Designing a minibinder against an archaeal glutaredoxin family protein

The target is a glutaredoxin family protein from a Candidatus Bathyarchaeota archaeon, and the sequence used may be one domain of it.

Target sequence: METVIVDGTNTKNKVFLYTLSTCGWCKKLRELLSENSVRYEYMELDKATREDQLEAVEELKARKLPVAFPITVINDETVIQGFKKDELVGALGL

Starting minibinder, 87 residues: GISAKEMVEKLKKFLEDYLSEDEAKQAFKKMDKVYDEFKKKGEDDIKYLKLQLIMTLSGFFSNAKLFDMKKAEKLMKSINEFLDKIV

Computed backbone of the complex, before any changes:
Amino acid sequence: METVIVDGTNTKNKVFLYTLSTCGWCKKLRELLSENSVRYEYMELDKATREDQLEAVEELKARKLPVAFPITVINDETVIQGFKKDELVGALGL
Amino acid sequence: GISAKEMVEKLKKFLEDYLSEDEAKQAFKKMDKVYDEFKKKGEDDIKYLKLQLIMTLSGFFSNAKLFDMKKAEKLMKSINEFLDKIV
Repeated sequence: METVIVDGTNTKNKVFLYTLSTCGWCKKLRELLSENSVRYEYMELDKATREDQLEAVEELKARKLPVAFPITVINDETVIQGFKKDELVGALGL
Repeated sequence: GISAKEMVEKLKKFLEDYLSEDEAKQAFKKMDKVYDEFKKKGEDDIKYLKLQLIMTLSGFFSNAKLFDMKKAEKLMKSINEFLDKIV
């Protein structure tokens, strides 16, 4: 699975993002994380291989989530769908 | 099952109830591009086309200038539910 790691000094949480390269709110989410020095990993699903796209969809389906972006997965447990700034700040302790 | 063409047409008809004429024109143009590429490449996996359409629409609606985020989220949830019923 092809992903990008954005380094940061804040490694308190494991942060993974499902994004699209065309998604304005995904850009705002990434800006929020970087402004707070959060280390995170992300995937641009529209740029991924067919196999990785279908695998990601199966993961979202297993979590009972609609396919809609961005999606933030925190510590493999907590999922926040959409750019919900107050929720993200709270969940990440920012 | 449903054909790729039928899925695209049913989704367009579904969206007409939620989009202005101008919004629908823009969205349908992007959807037609996705469908044309699907056909050109000889693809036959309708679940793959479904995903391409969903990603294209999610990207389109995610631009704050055109859509309120809450409206876009509700619409994307409805699109997912609609397509799950027919594909």

The target site combines a largely nonpolar surface, including L20, C23, W25 and the loop from P66 to F69, with the polar side chains of R50 and Q53. The binder meets it mainly through its third and fourth helices. All structures and outcomes here are computed predictions, and none has been confirmed by experiment. Each trial makes replacements in the current lead, the best binder so far.

Trial 1 changes S to N at position 58 and S to G at position 62, both in helix 3. S58 hydrogen bonds to the backbone of target F69, while S62 touches target C23 and W25 and bonds to the G24 backbone. The pair is predicted to be beneficial and becomes the current lead. N58 keeps its bond and adds packing against target L20 and F69, and G62 bonds to target G24 backbone to backbone. A closer fit is plausible, though either replacement could be responsible.

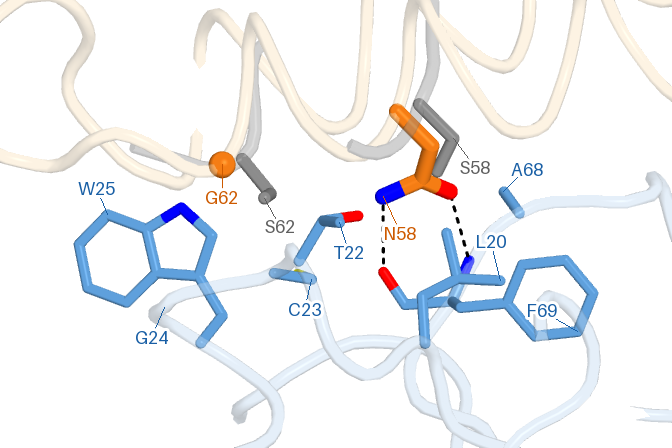
S to N at position 58 and S to G at position 62 near target L20, G24 and F69, with old side chains gray, new ones orange and target residues blue. Dashes in these pictures mark polar contacts in a single prediction; a bond that most other predictions lack is treated as absent in the text.

Trial 2 changes L to M at position 51 and N to L at position 80. L51, in helix 3, rests against target Q53 and V57. N80, in helix 4, touches target P66 and V67 and hydrogen bonds to the V67 backbone. The design ranks worse and is set aside. M51 additionally reaches target L54, but leucine cannot supply the hydrogen bond, and a salt bridge between binder E73 and target K84 disappears. This trial cannot separate these effects.

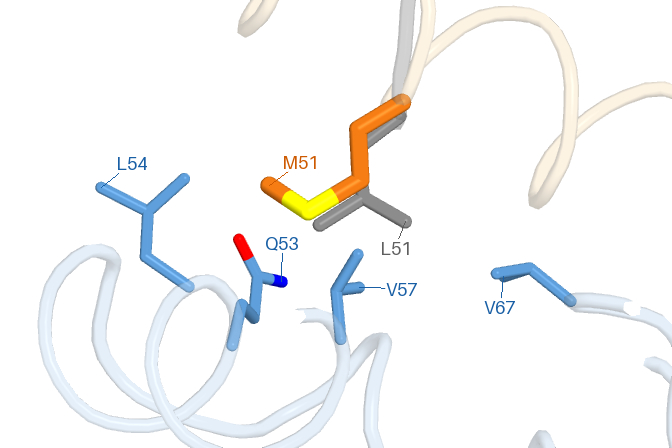
L to M at position 51, with target Q53, L54 and V57.

Trial 3 changes N to M at position 58, which bonds to the target F69 backbone, and M to Y at position 69, which lies against target W25 and F83 from helix 4. The combination is predicted to be deleterious, so the current lead stays. Y69 gains contact with target G82 and a bond to the F83 backbone, while M58 packs without hydrogen bonding. Leaving the target F69 backbone without its partner may outweigh the gains.

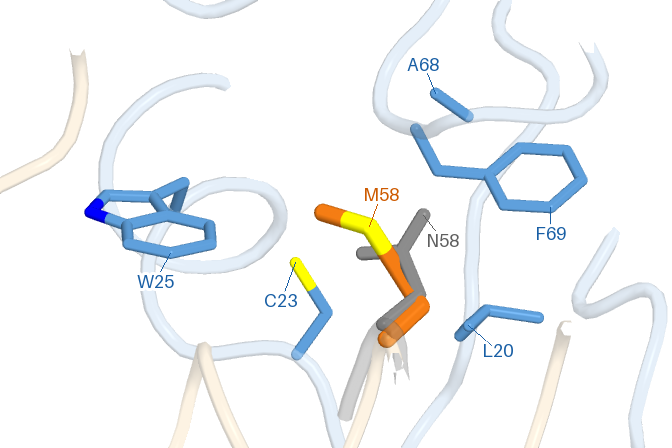
N to M at position 58, with target L20, A68 and F69.

Trial 4 changes A to P at position 64, a loop residue touching target W25, and E to M at position 73, the helix 4 partner of target K84. The result ranks better, and both replacements are carried forward. P64 spreads across target G24, W25 and K28, and M73 trades the salt bridge for packing against target A68 and Q81. Broader packing probably helps, and proline may also steady the loop.

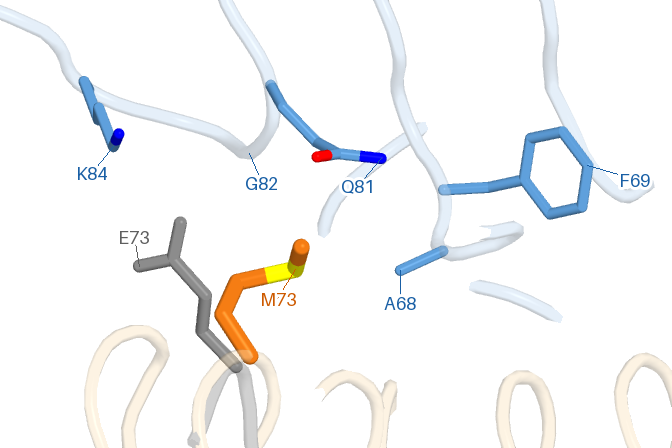
E to M at position 73, with target A68, Q81 and K84.

Trial 5 changes G to V at position 62 and M to F at position 73. G62 makes backbone hydrogen bonds with target G24 and W25, and M73 touches target A68 and Q81. This variant ranks far worse and is dropped. V62 keeps those bonds and adds contact with target C23 and W25, while F73 keeps methionine's neighbors. The contacts do not explain the loss, although added bulk may fit poorly.

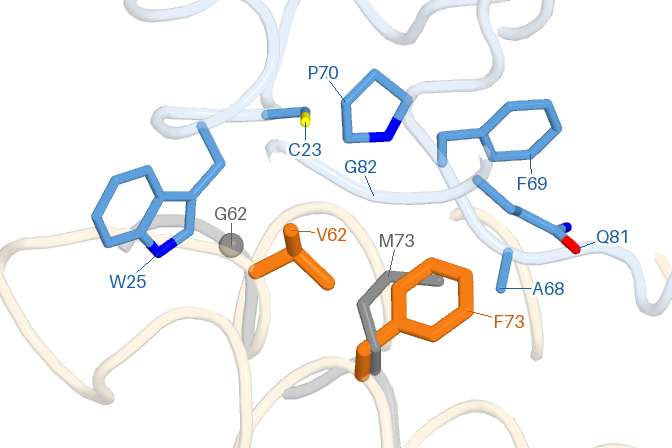
G to V at position 62 and M to F at position 73, with target C23, W25, A68 and Q81.

Trial 6 changes D to E at position 45, a loop residue forming a salt bridge with target R50, and D to A at position 84, in helix 4 without a lasting target contact. The pair is predicted to be neutral and is not kept. E45 preserves the bridge and A84 remains uninvolved, suggesting that either acidic side chain can serve at position 45.

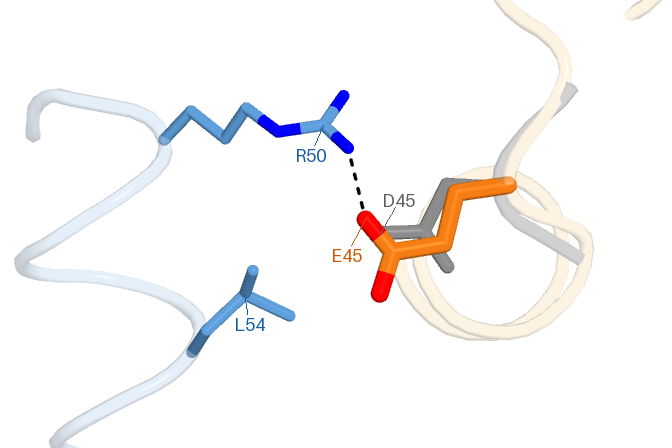
D to E at position 45, with target R50 and L54.

Trial 7 changes E to W at position 43, another loop residue bridged to target R50, and G to V at position 62, beside target G24 and W25. The design ranks about the same, leaving the current lead in place. W43 only grazes the arginine. V62 behaves as before, and hydrogen bonds appear from binder Y48 to target Q53 and from the binder F67 backbone to target W25. Valine can thus be accommodated, which points to F73 as the likelier problem in trial 5, unless effects cancel here.

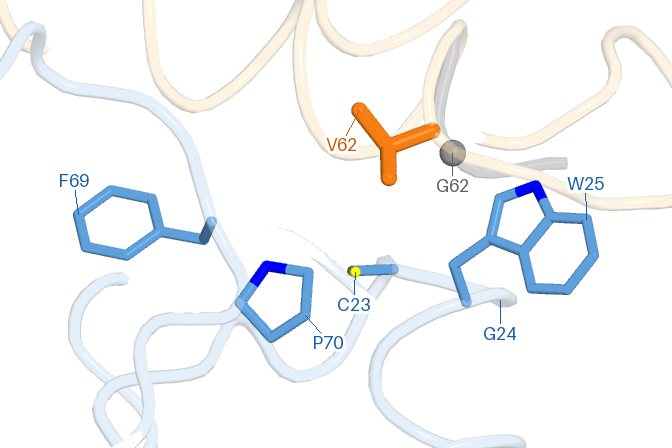
G to V at position 62, with target C23, G24 and W25.

Trial 8 changes I to V at position 54 and M to W at position 55, in helix 3. I54 touches target V67, and M55 sits against target L20, L45 and D46. These replacements are predicted to be harmful and are discarded. V54 retains its contact, while W55 leaves target D46 and reaches Q53 and F69. Target Q53 also switches its hydrogen bond from binder Q52 to Y48. The large indole ring may disturb a surface that flexible methionine fits, though the smaller valine could contribute.

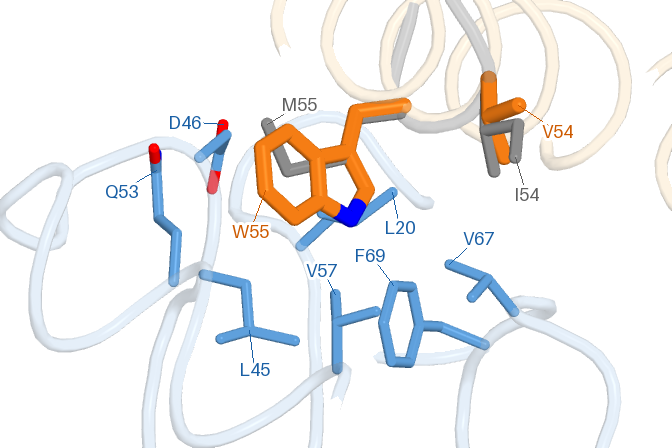
I to V at position 54 and M to W at position 55, with target L20, L45, Q53 and V67.

Trial 9 changes D to E at position 45 and Y to F at position 48. Both residues meet target R50, the aspartate by charge and the helix 3 tyrosine by packing. The pair is predicted to be harmless but brings no gain, so the current lead stands. Both interactions survive, implying that the tyrosine hydroxyl adds little.

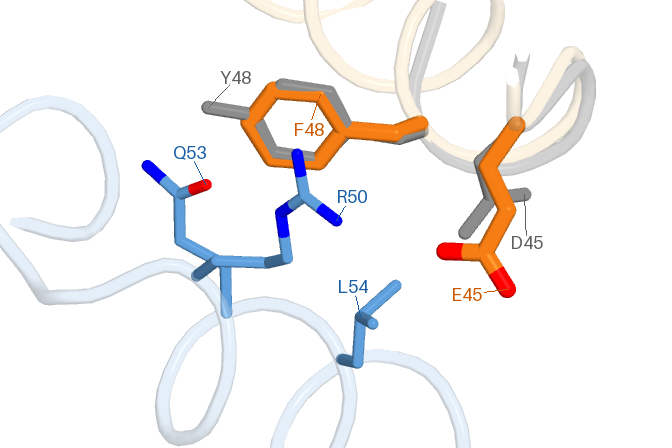
D to E at position 45 and Y to F at position 48, with target R50 and Q53.

Trial 10 changes I to T at position 54, which touches target V67, and N to L at position 80, which bonds to that residue's backbone. The ranking is essentially unchanged, and neither is adopted. T54 hardly reaches the valine, L80 packs without the bond, and the binder F67 backbone gains a bond to target W25. The N80 bond therefore looks dispensable here, casting some suspicion on M51 in trial 2.

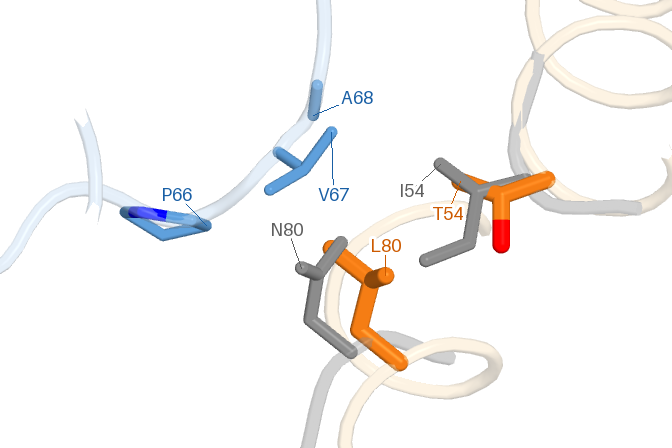
I to T at position 54 and N to L at position 80, with target P66 and V67.

Trial 11 changes N to F at position 58, the partner of the target F69 backbone, and M to S at position 73, which covers target A68 and Q81. The pair is predicted to be strongly deleterious and is rejected. F58 touches target L20, C23 and F69 but loses the hydrogen bond, and S73 makes no stable contact. Losing a polar anchor and nearby packing together could explain the large drop.

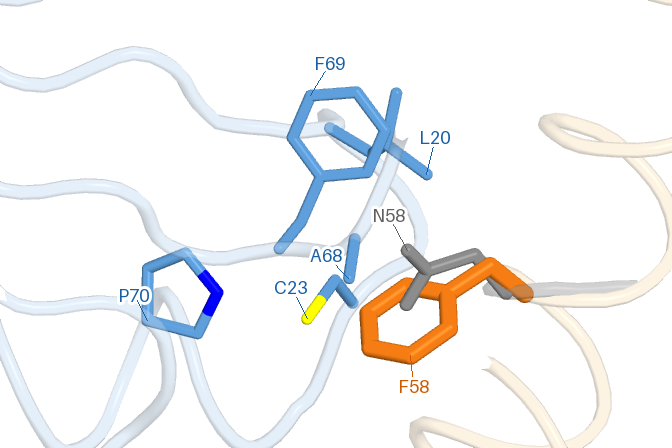
N to F at position 58, with target L20, C23 and F69.

Trial 12 changes F to H at position 61, in helix 3, and D to T at position 68, in a loop. Each original residue only brushes target W25. The variant ranks worse, and the current lead is retained. The new side chains are just as peripheral, so the contacts offer no explanation. An effect on the binder's own fold is possible.

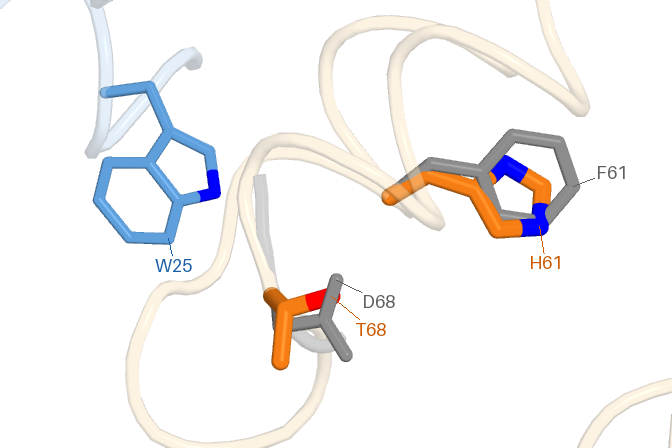
F to H at position 61 and D to T at position 68, with target W25.

Trial 13 changes D to K at position 44, a loop residue with no regular target partner, and Y to W at position 48, which lies against target R50. The effect is predicted to be neutral, and neither replacement is kept. K44 stays unengaged, while W48 also reaches target Q53. Position 48 appears to accept a range of aromatic rings.

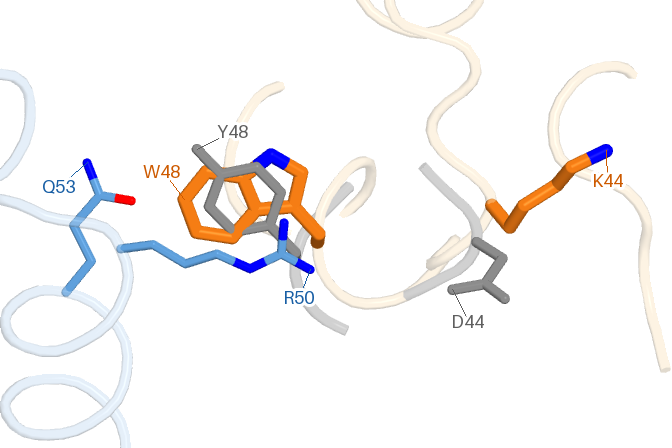
D to K at position 44 and Y to W at position 48, with target R50 and Q53.

Trial 14 changes K to R at position 71 and K to F at position 77. Neither of these helix 4 lysines contacts the target consistently. The pair is predicted to be helpful and becomes the current lead. R71 still lacks a partner, whereas F77 lies against target P66, A68 and Q81. This new packing is the likelier source of the gain, although it is not tested alone.

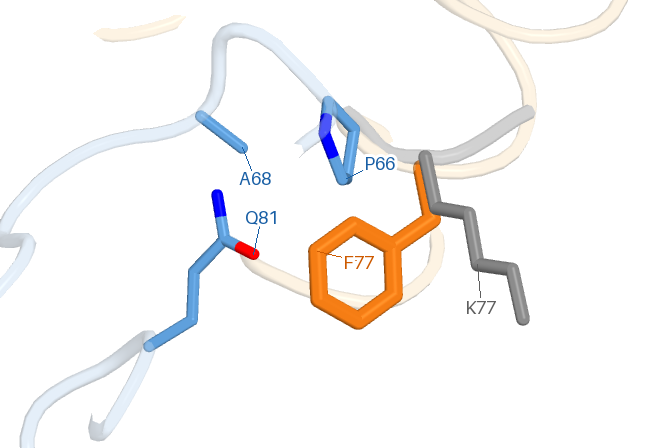
K to F at position 77, with target P66, A68 and Q81.

Trial 15 changes N to F at position 58, bonded to the target F69 backbone, and P to F at position 64, which touches target G24, W25 and K28. The design ranks far worse and is abandoned. F64 keeps proline's neighbors, but F58 packs without the hydrogen bond, and binder G62 loses its backbone bond to target W25. Every variant lacking the bond at position 58 has ranked lower, which suggests that it matters, though each carries a second replacement.

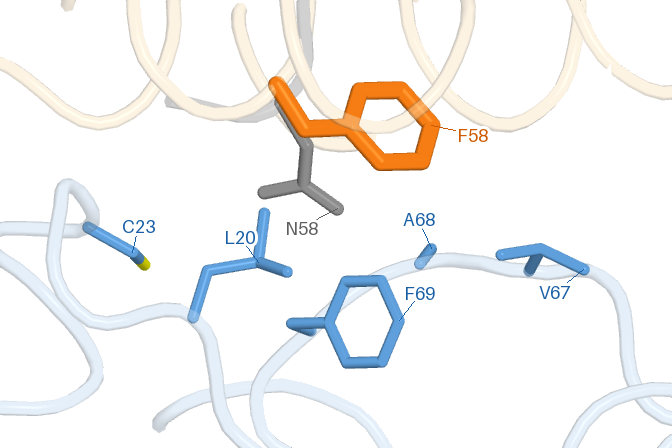
N to F at position 58, with target L20, A68 and F69.

Trial 16 changes E to D at position 43, bridged to target R50, and F to L at position 77, which covers target P66, A68 and Q81. It ranks about level with the current lead, which stays. D43 keeps the bridge and L77 touches only target P66, while binder M73 and M76 lose contact with target G82 and A68, respectively. A smaller hydrophobic residue may therefore suffice at position 77.

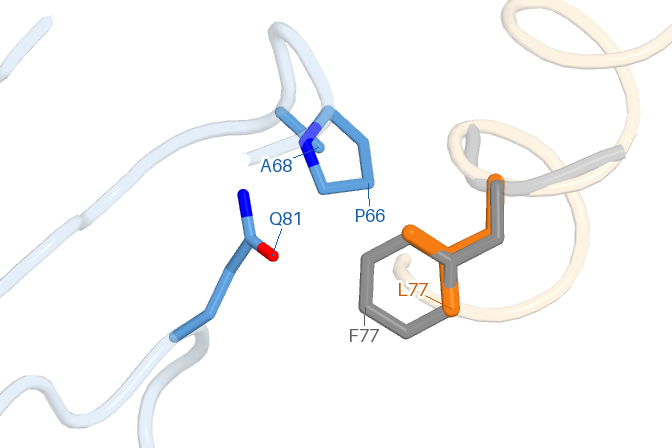
F to L at position 77, with target P66, A68 and Q81.

The best design overall comes from trial 14 and carries N58, G62, P64, R71, M73 and F77. It ranks far better than the start, and its interface is predicted with confidence.

Final sequence: GISAKEMVEKLKKFLEDYLSEDEAKQAFKKMDKVYDEFKKKGEDDIKYLKLQLIMTLNGFFGNPKLFDMKRAMKLMFSINEFLDKIV

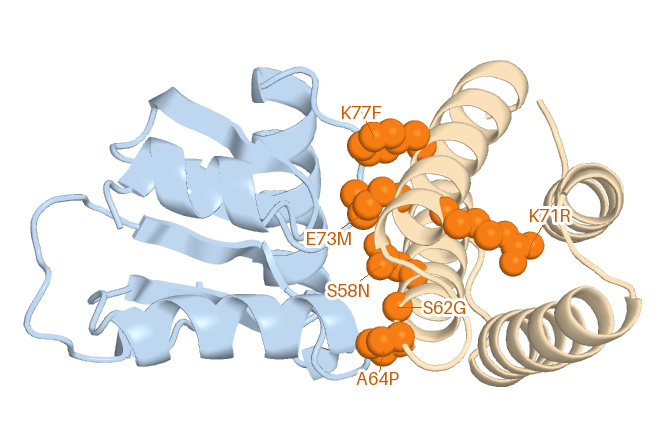
The final complex, with the target pale blue, the binder pale orange and side chains that differ from the start as orange spheres.

Against this target, the predictions favor a binder that pairs backbone hydrogen bonds with well-fitted nonpolar packing. In helix 3, that means asparagine at position 58 facing the target F69 backbone, with L51 and M55 packing nearby. Position 62 meets the backbone of target G24 and W25 as either glycine or valine, and proline at position 64 covers the adjoining surface. In helix 4, the favored designs have methionine at positions 69 and 73 and a hydrophobic residue at position 77 against target P66. The region around target R50 is more permissive, accepting either acid at binder position 45 and any of the aromatic rings tried at position 48. With the caution that all replacements come in pairs, the predictions disfavor nonpolar side chains at position 58, tryptophan at 55, phenylalanine or serine at 73, and histidine at 61 together with threonine at 68.